# Exploring a minibinder's interface with CtsR

The surface this binder covers on CtsR, a transcriptional regulator from Staphylococcus, is formed mainly by helices, with loops contributing too. It presents a tyrosine, a valine, an aspartate, several uncharged polar side chains, and the positive charges of lysine and arginine.

Target sequence: MMHNMSDIIEQYIKQLFEEAEADVVEIQRANIAERFDCVPSQLNYVIKTRFTNEHGYEIESKRGGGGYIRITKIETKDHANYIKHLMSLIGTSLSQQQAYYIIDGLLENGLISEREAKMIAAVVDRETLKMDVAARDIIRANILKRLLPVINYY

Starting minibinder, 68 residues: MSKQELQVVLEILPEQDSEDIYQDGKNNNGAYDWLSDEQRKFLYQMAEYRAKGDTEGAEKLIEETKAQ

A model of the two together, with the target as the first chain:
């Protein structure tokens, strides 16, 4: 996969977790901007797409001159705990974007293979579920709710 | 907008679903409120061009924006 700025920033933040051997990192917005010569929207995009609740992260941010982002990683080595977390995020409906974040989180945390991720993505895609938006989002939620417990057993 | 700001939006377009972007703008859901006004306008216009299959319009908008 080609490395874009978001991939580079994502890898840096993940390296901070590894180096600290900690479940929490704090990132100063100014330090990221200086280090990568990037605009605020670049970091915001990384946080909103790569460090989502579906991937197993919780974000706390503060405004002002001491602006920071605190990223807390939940324990995902305990696959049952991570599956329980994902189940709590799925309501009665699920957008395609949320489903893709869940699939990507499962892959990233080692619960499914890349082949399995591609297969699941194809099943839940809007082009597969050709019906009105409300109906397909409900069915997509149901599909993942039935799938996640199966992943936990194997 | 700056070159860096444009690159952010150009990254979003292939990574995010055009239908989701279109619905956000139509419903005013605020999913992209963290972008600048110029970035948001560009993003929504590009999503519209992609939905219409208007490749020429999309290419022209990109070139015009880079010329700033």
């Amino acid at each position: 996969m080609m490395h874009n700025m978001s991939d580079i920033i994502e890898q840096y933040i993940k390296q901070l977790f590894e180096e600290a051997e900690a479940d929490v990192v704090e990132i100063q917005r100014a330090n990221i901007a200086e280090r990568f010569d990037c605009v605020p929207s670049q970091l915001n995009y990384v946080i909103k797409t790569r460090f989502t609740n579906e991937h197993g992260y919780e974000i706390e941010s503060k405004r002002g001159g001491g602006g920071y982002i605190r990223i807390t990683k939940i324990e995902t080595k305990d696959h049952a705990n991570y599956i329980k977390h994902l189940m709590s995020l799925i309501g009665t409906s699920l957008s395609q974007q949320q489903a893709y974040y869940i699939i990507d989180g499962l892959l990233e945390n080692g619960l499914i293979s890349e082949r399995e991720a591609k297969m699941i993505a194809a099943v839940v895609d809007r082009e597969t579920l050709k019906m009105d938006v409300a109906a397909r989002d409900i069915i997509r939620a149901n599909i993942l709710k039935r799938l996640l417990p199966v992943i936990n057993y194997y | 907008m700056s070159k860096q700001e444009l690159q952010v939006v150009l990254e979003i377009l292939p990574e995010q679903d055009s239908e989701d972007i279109y619905q956000d703008g139509k419903n005013n859901n605020g999913a992209y409120d963290w972008l600048s006004d110029e970035q948001r306008k560009f993003l929504y216009q590009m999503a519209e061009y992609r939905a219409k299959g208007d490749t020429e319009g999309a290419e022209k908008l990109i070139e015009e924006t880079k010329a700033q």

At the start, the binder's first helix lies against target Val39, Ser41, Gln42 and Tyr45, while its glutamates reach target Asn4, Ser6 and Arg50. A binder loop brings Trp34 against Tyr45 as well, and a group of acidic binder residues meets target Arg126.

All structures and outcomes here are computed estimates that would need experimental confirmation. Each mutant makes one change to the best binder so far, called the working design.

## 1. Isoleucine 12 to glutamate

If the isoleucine 12 to glutamate mutant were made, would it lose grip on the target?

Yes, its grip is predicted to loosen. Ile12, in the binder's first helix, rests against target Tyr45. With glutamate there, the binder cannot be placed reliably on the target. A charged group is probably a poor substitute for hydrocarbon beside the aromatic ring. Ile12 stays.

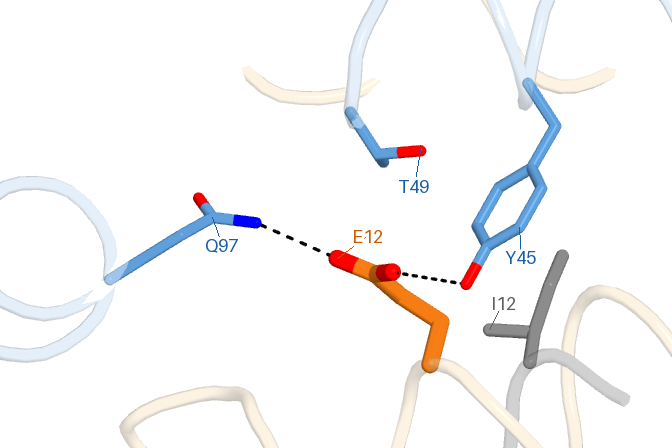
Isoleucine 12 (gray) to glutamate (orange), with target Tyr45, Thr49 and Gln97 in blue. Here and below, any dashes link polar atoms that lie close in one sampled model; the text follows the consensus of the predictions, so the two can differ.

## 2. Alanine 31 to glutamine

Does alanine 31 to glutamine weaken or strengthen the association with the target?

It strengthens the predicted association. This binder loop residue only grazes target Lys48, both before and after the change. Glutamine offers more reach and a polar tip, but the modelled contacts do not explain the gain. Gln31 enters the working design.

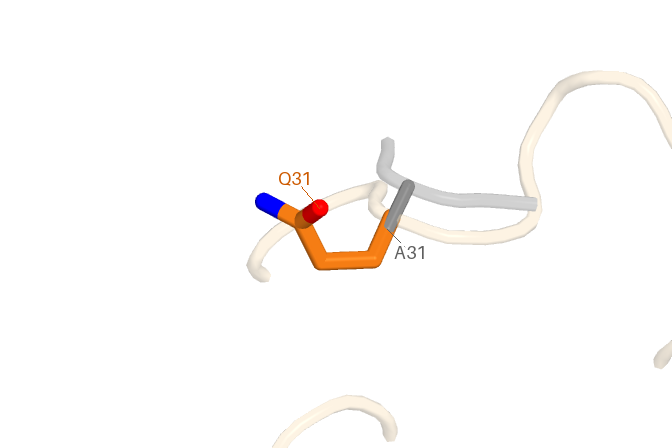
Alanine 31 to glutamine, with no target residue close enough to be drawn.

## 3. Aspartate 17 to asparagine

Before aspartate 17 to asparagine goes on the order sheet, does it hurt binding?

No, it is predicted to help. Asp17, in the loop after the binder's first helix, forms a salt bridge with target Arg126, and asparagine makes a hydrogen bond to that arginine instead. With binder Glu19 and Asp20 nearby, a neutral amide may preserve the contact while easing a crowding of negative charge. Asn17 is carried forward.

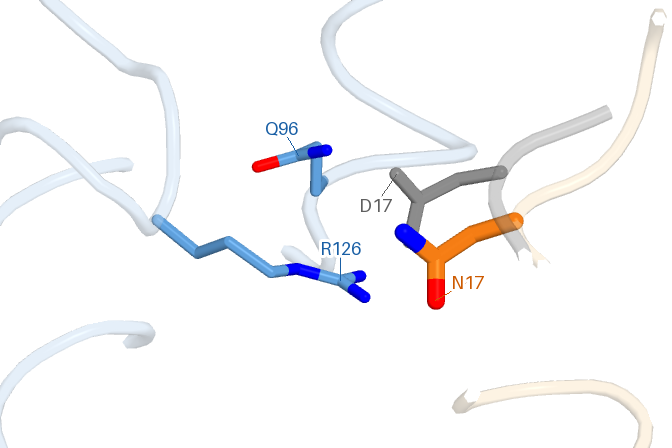
Aspartate 17 to asparagine, with target Gln96 and Arg126.

## 4. Valine 8 to glutamate

Should valine 8 to glutamate take priority when choosing binders to make?

No, predicted binding falls sharply. Val8, in the binder's first helix, nestles against target Ser41 and Gln42, whereas the mutant yields no trustworthy bound arrangement. Those neighbours are polar but uncharged, so they probably cannot repay the cost of stripping water from a carboxylate. Val8 is retained.

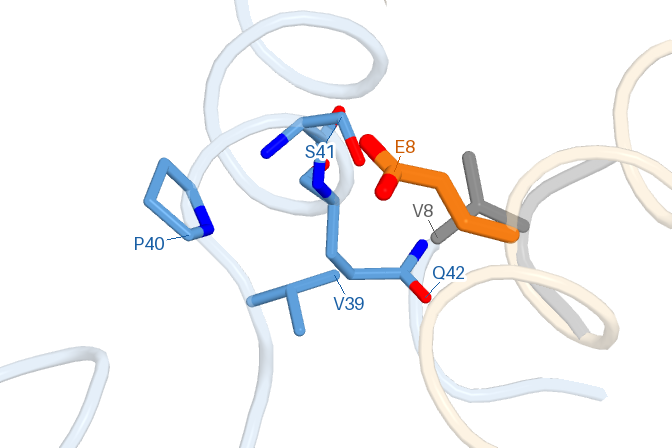
Valine 8 to glutamate, laid onto the earlier design's pose, with target Val39, Pro40, Ser41 and Gln42.

## 5. Valine 8 to isoleucine

Does valine 8 to isoleucine do anything to binding at all?

Yes, it greatly weakens predicted binding. Isoleucine keeps valine's contacts with target Ser41 and Gln42 and adds Tyr45. New hydrogen bonds join binder Gln4 to the backbone of target Asp37 and Val39, and the backbone of binder Trp34 to target Asn44. However, binder Glu11 loses its hold on target Asn4 and Ser6.

Extra bulk on a side chain that branches close to the backbone may shift the helix, costing more than the new contacts return. The working design keeps valine.

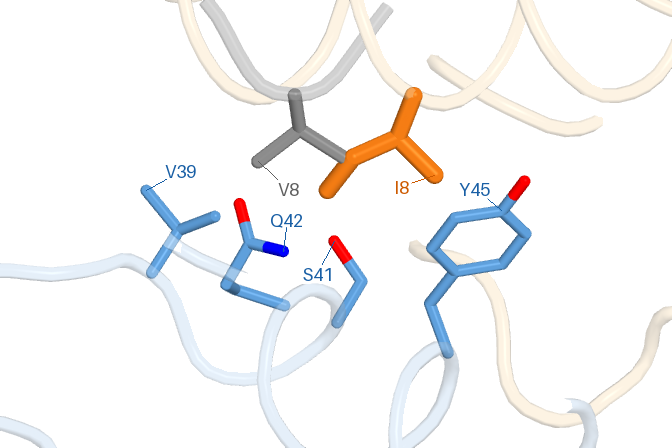
Valine 8 to isoleucine, with target Val39, Ser41, Gln42 and Tyr45.

## 6. Tryptophan 34 to tyrosine

Would changing tryptophan 34 to tyrosine loosen the binder's grip?

Yes, the computed grip loosens. From its loop, binder Trp34 covers target Ser41, Asn44, Tyr45 and Lys48. Tyrosine loses Ser41 and keeps the rest. Elsewhere, binder Gln4 gains a hydrogen bond to the backbone of target Asp37, and binder Asn17 settles against target Arg126. The hydroxyl may keep the ring from seating well, outweighing those additions. The change is dropped.

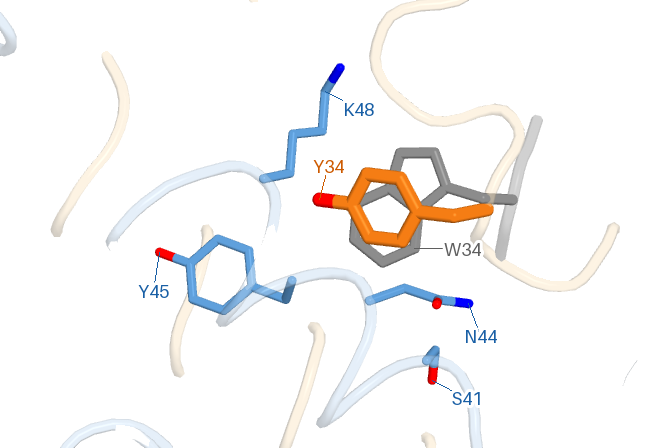
Tryptophan 34 to tyrosine, with target Ser41, Asn44, Tyr45 and Lys48.

## 7. Glutamine 16 to serine

Does glutamine 16 to serine weaken or strengthen the association?

It weakens the predicted association by a wide margin. Binder Gln16, just past the first helix, hydrogen-bonds to target Tyr45 and Gln97. Serine makes no lasting contact, probably because it is too short. Its binder neighbour Glu15 also loses a hydrogen bond to target Asn4 and a salt bridge with Arg50, suggesting that glutamine steadies this whole stretch. Gln16 stays.

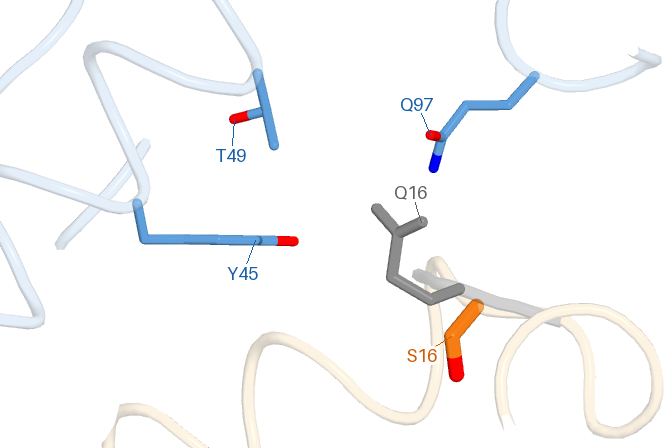
Glutamine 16 to serine, with target Tyr45, Thr49 and Gln97.

## 8. Tryptophan 34 to phenylalanine

Before ordering tryptophan 34 to phenylalanine, should we expect binding to suffer?

No, predicted binding improves. Phenylalanine preserves tryptophan's contacts with target Ser41, Asn44, Tyr45 and Lys48, and binder Gln31 now hydrogen-bonds to Lys48. A compact ring without tyrosine's hydroxyl may fit this surface better and let the loop settle. Phe34 joins the working design.

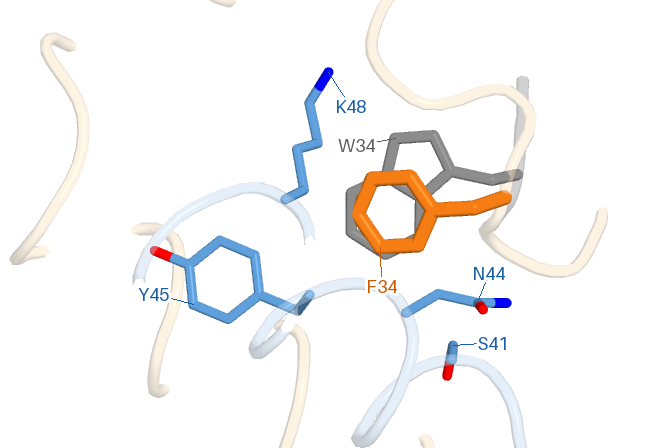
Tryptophan 34 to phenylalanine, with target Ser41, Asn44, Tyr45 and Lys48.

## 9. Glycine 57 to alanine

Does glycine 57 to alanine deserve priority among the binders to make?

Not particularly, as predicted binding is about the same. Position 57 lies in the binder's fourth helix, where neither residue keeps contact with the target. Alanine generally favors a helix more than glycine does, but no benefit shows here. Gly57 remains.

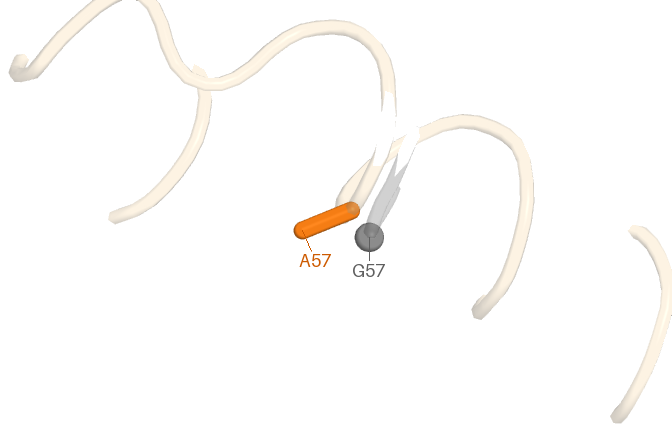
Glycine 57 to alanine, with no target residue near enough to be drawn.

## 10. Arginine 40 to glutamine

Does arginine 40 to glutamine have any effect on binding?

Not really, it is predicted to be neutral. Neither side chain engages the target steadily from this site in the binder's third helix. A salt bridge appears between binder Glu11 and target Arg50, with no clear overall advantage. Arg40 is kept.

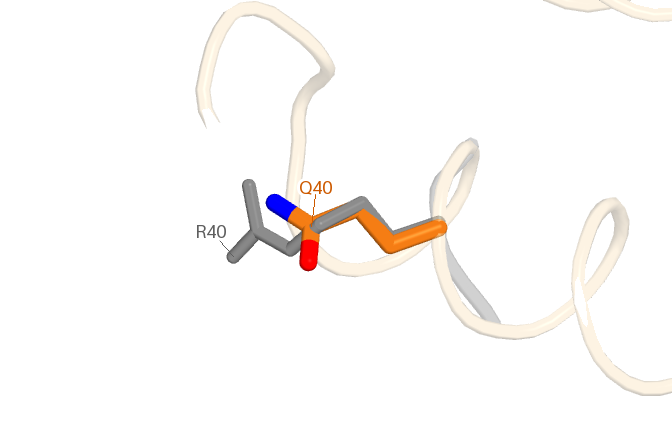
Arginine 40 to glutamine, with no target residue close enough to appear.

## 11. Phenylalanine 34 to threonine

If the phenylalanine 34 to threonine mutant were made, would it lose grip?

Yes, its modelled grip loosens drastically. Binder Phe34 lies across target Ser41, Asn44, Tyr45 and Lys48, and with threonine the binder's placement becomes uncertain. A small polar side chain presumably cannot cover the surface that an aromatic ring does. Phe34 stays.

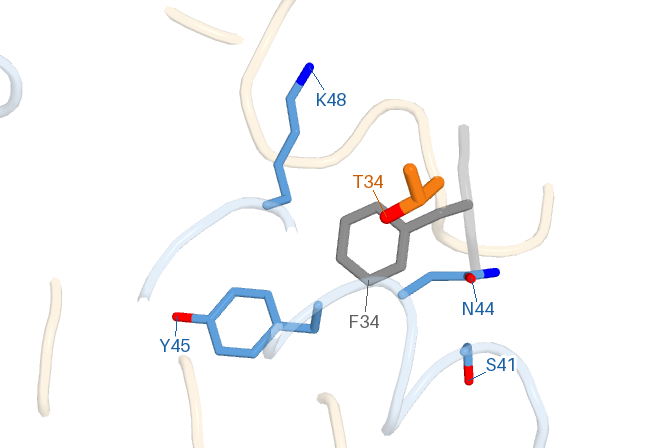
Phenylalanine 34 to threonine, with target Ser41, Asn44, Tyr45 and Lys48.

## 12. Glutamate 15 to isoleucine

Is the association weaker or stronger after changing glutamate 15 to isoleucine?

It is predicted to be much weaker. At the end of the binder's first helix, Glu15 hydrogen-bonds to target Asn4 and Tyr45 and pairs with the charge of Arg50. Isoleucine can do none of this and merely brushes Tyr45.

Binder Gln16, Asn17 and Gln31 also lose their hydrogen bonds to target Tyr45, Arg126 and Lys48, respectively. Glu15 appears to anchor a wider polar network, and it is retained.

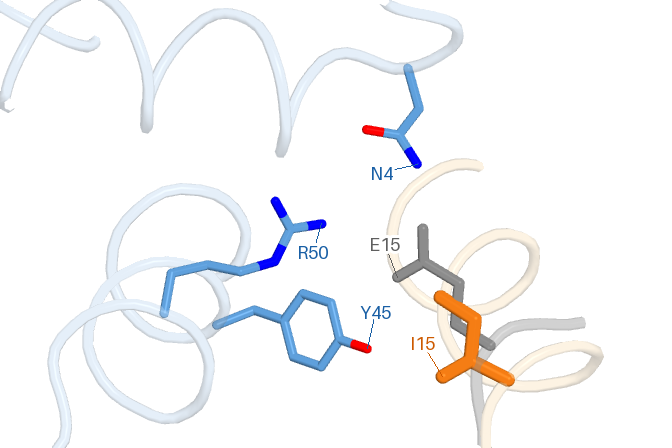
Glutamate 15 to isoleucine, with target Asn4, Tyr45 and Arg50.

## 13. Isoleucine 12 to tryptophan

Before isoleucine 12 to tryptophan is added to an order, does it hurt binding?

Yes, predicted binding suffers badly. Binder Ile12 sits against target Tyr45, but tryptophan gives no dependable complex from which to read contacts. Being hydrophobic is apparently not enough, and the large ring system may not fit. The working design keeps isoleucine.

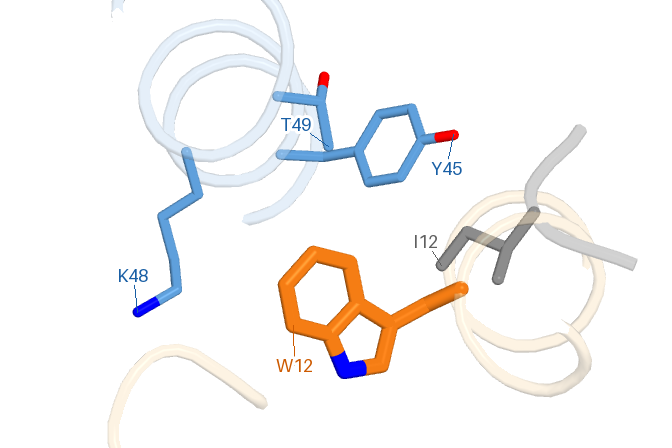
Isoleucine 12 to tryptophan, with target Tyr45, Lys48 and Thr49.

## 14. Valine 8 to leucine

Should we prioritize valine 8 to leucine?

There is no particular reason to, since computed binding hardly moves. Where valine touches target Ser41 and Gln42, leucine touches Val39, Gln42 and Tyr45. Binder Gln4 shifts from target Val39 to Cys38, and binder Glu11 trades a hydrogen bond to target Asn4 for one to the Ser6 backbone. Binder Phe34 leaves target Ser41, while binder Glu15 approaches the like charge of target Asp7.

Gains and losses seem to cancel. Leucine branches farther from the backbone than isoleucine, which may make the same bulk easier to accommodate. Val8 stays.

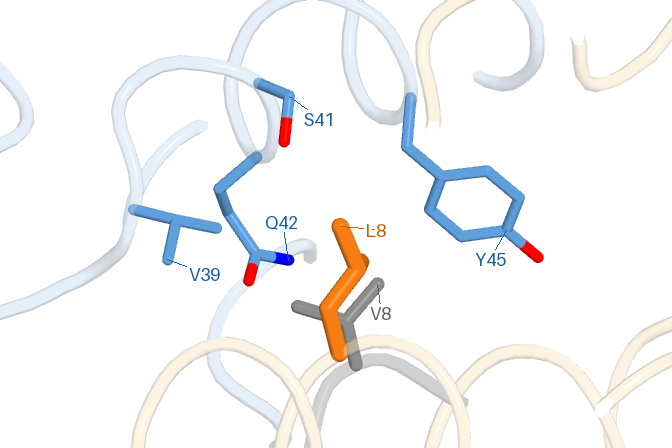
Valine 8 to leucine, with target Val39, Ser41, Gln42 and Tyr45.

## 15. Isoleucine 12 to aspartate

Does isoleucine 12 to aspartate affect binding at all?

Yes, it weakens predicted binding severely. The side chain that leans on target Tyr45 is replaced, and no reliable binding mode emerges. Together with glutamate and tryptophan, aspartate suggests that this position needs both nonpolar character and moderate size. The change is set aside.

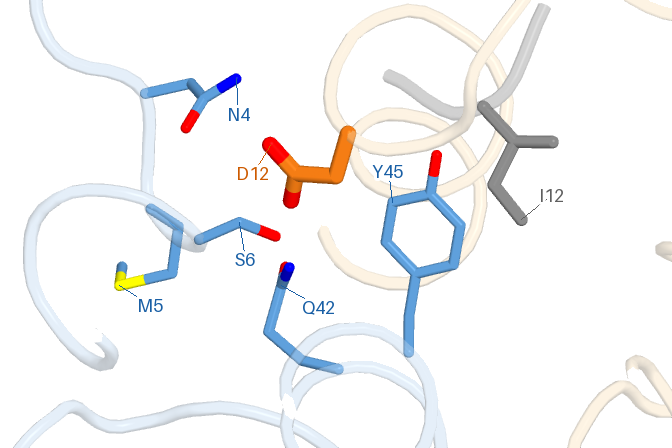
Isoleucine 12 to aspartate, laid onto the earlier design's pose, with target Asn4, Met5, Ser6, Gln42 and Tyr45.

## 16. Asparagine 17 to glutamate

Would the asparagine 17 to glutamate mutant lose grip on the target?

Yes, a looser grip is expected. Binder Asn17 rests against target Arg126 and hydrogen-bonds to it. Glutamate forms a salt bridge with Arg126, as binder Glu19 now does, and hydrogen-bonds to target Gln96. However, it also comes close to negatively charged target Asp125, and binder Gln31 loses its bond to target Lys48.

These costs may outweigh the salt bridges, consistent with asparagine also outperforming aspartate here. Asn17 remains.

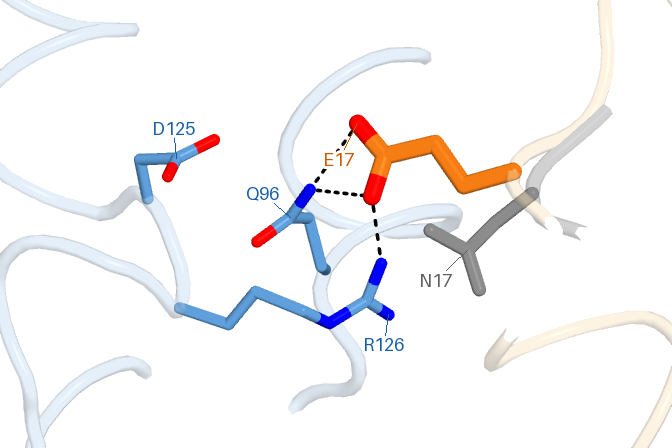
Asparagine 17 to glutamate, with target Gln96, Asp125 and Arg126.

## 17. Glutamine 4 to glutamate

Does glutamine 4 to glutamate weaken or strengthen the association?

It is predicted to do neither. Near the start of the binder's first helix, both side chains lie against target Val39. That contact probably depends on their similar carbon stems more than on the charge at the tip. Gln4 is kept.

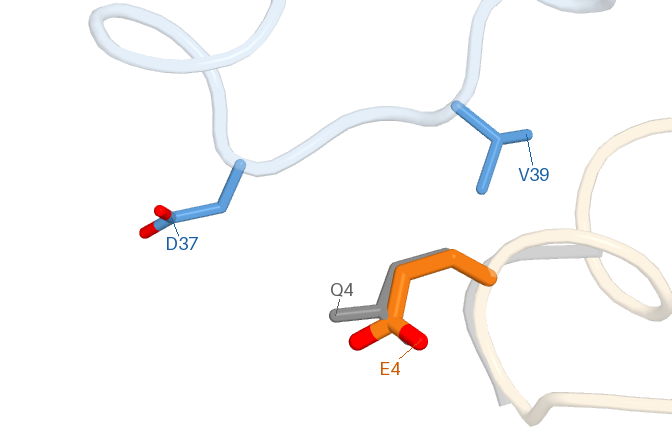
Glutamine 4 to glutamate, with target Asp37 and Val39.

## The resulting design

The best design is mutant 8, which combines alanine 31 to glutamine, aspartate 17 to asparagine and tryptophan 34 to phenylalanine. Its predicted binding is far better than that of the starting design, and its interface is modelled with confidence.

Final sequence: MSKQELQVVLEILPEQNSEDIYQDGKNNNGQYDFLSDEQRKFLYQMAEYRAKGDTEGAEKLIEETKAQ

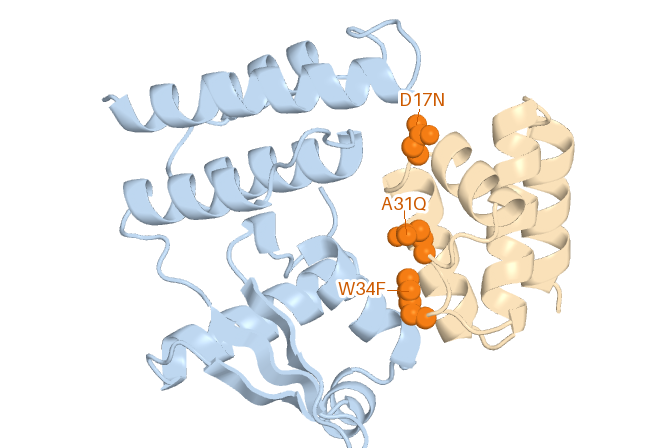
The final complex, with the target in pale blue, the binder in pale orange and the side chains that differ from the start as orange spheres.

## What CtsR wants from a binder

The predictions favor well-fitted nonpolar side chains along the target helix bearing Ser41, Gln42, Tyr45 and Lys48. On the binder, that means valine or leucine at position 8, isoleucine at 12 and an aromatic ring at 34, where phenylalanine does best of those tried.

Around this core they favor polar side chains that reach their partners: binder Glu15 for target Asn4, Tyr45 and Arg50, and binder Gln16 for target Tyr45 and Gln97. Neutral amides do well at binder positions 17 and 31, facing target Arg126 and Lys48. Binder Glu11 bonds to target Asn4, Ser6 and Gln42, though no mutant tests it directly. The changes tried at binder positions 4, 40 and 57 matter little.

The predictions disfavor acidic residues at binder positions 8, 12 and 17, isoleucine at 8 or 15, tryptophan at 12, serine at 16, and threonine or tyrosine at 34. They also suggest weighing any new contact, even a salt bridge, against what it disturbs elsewhere in the interface.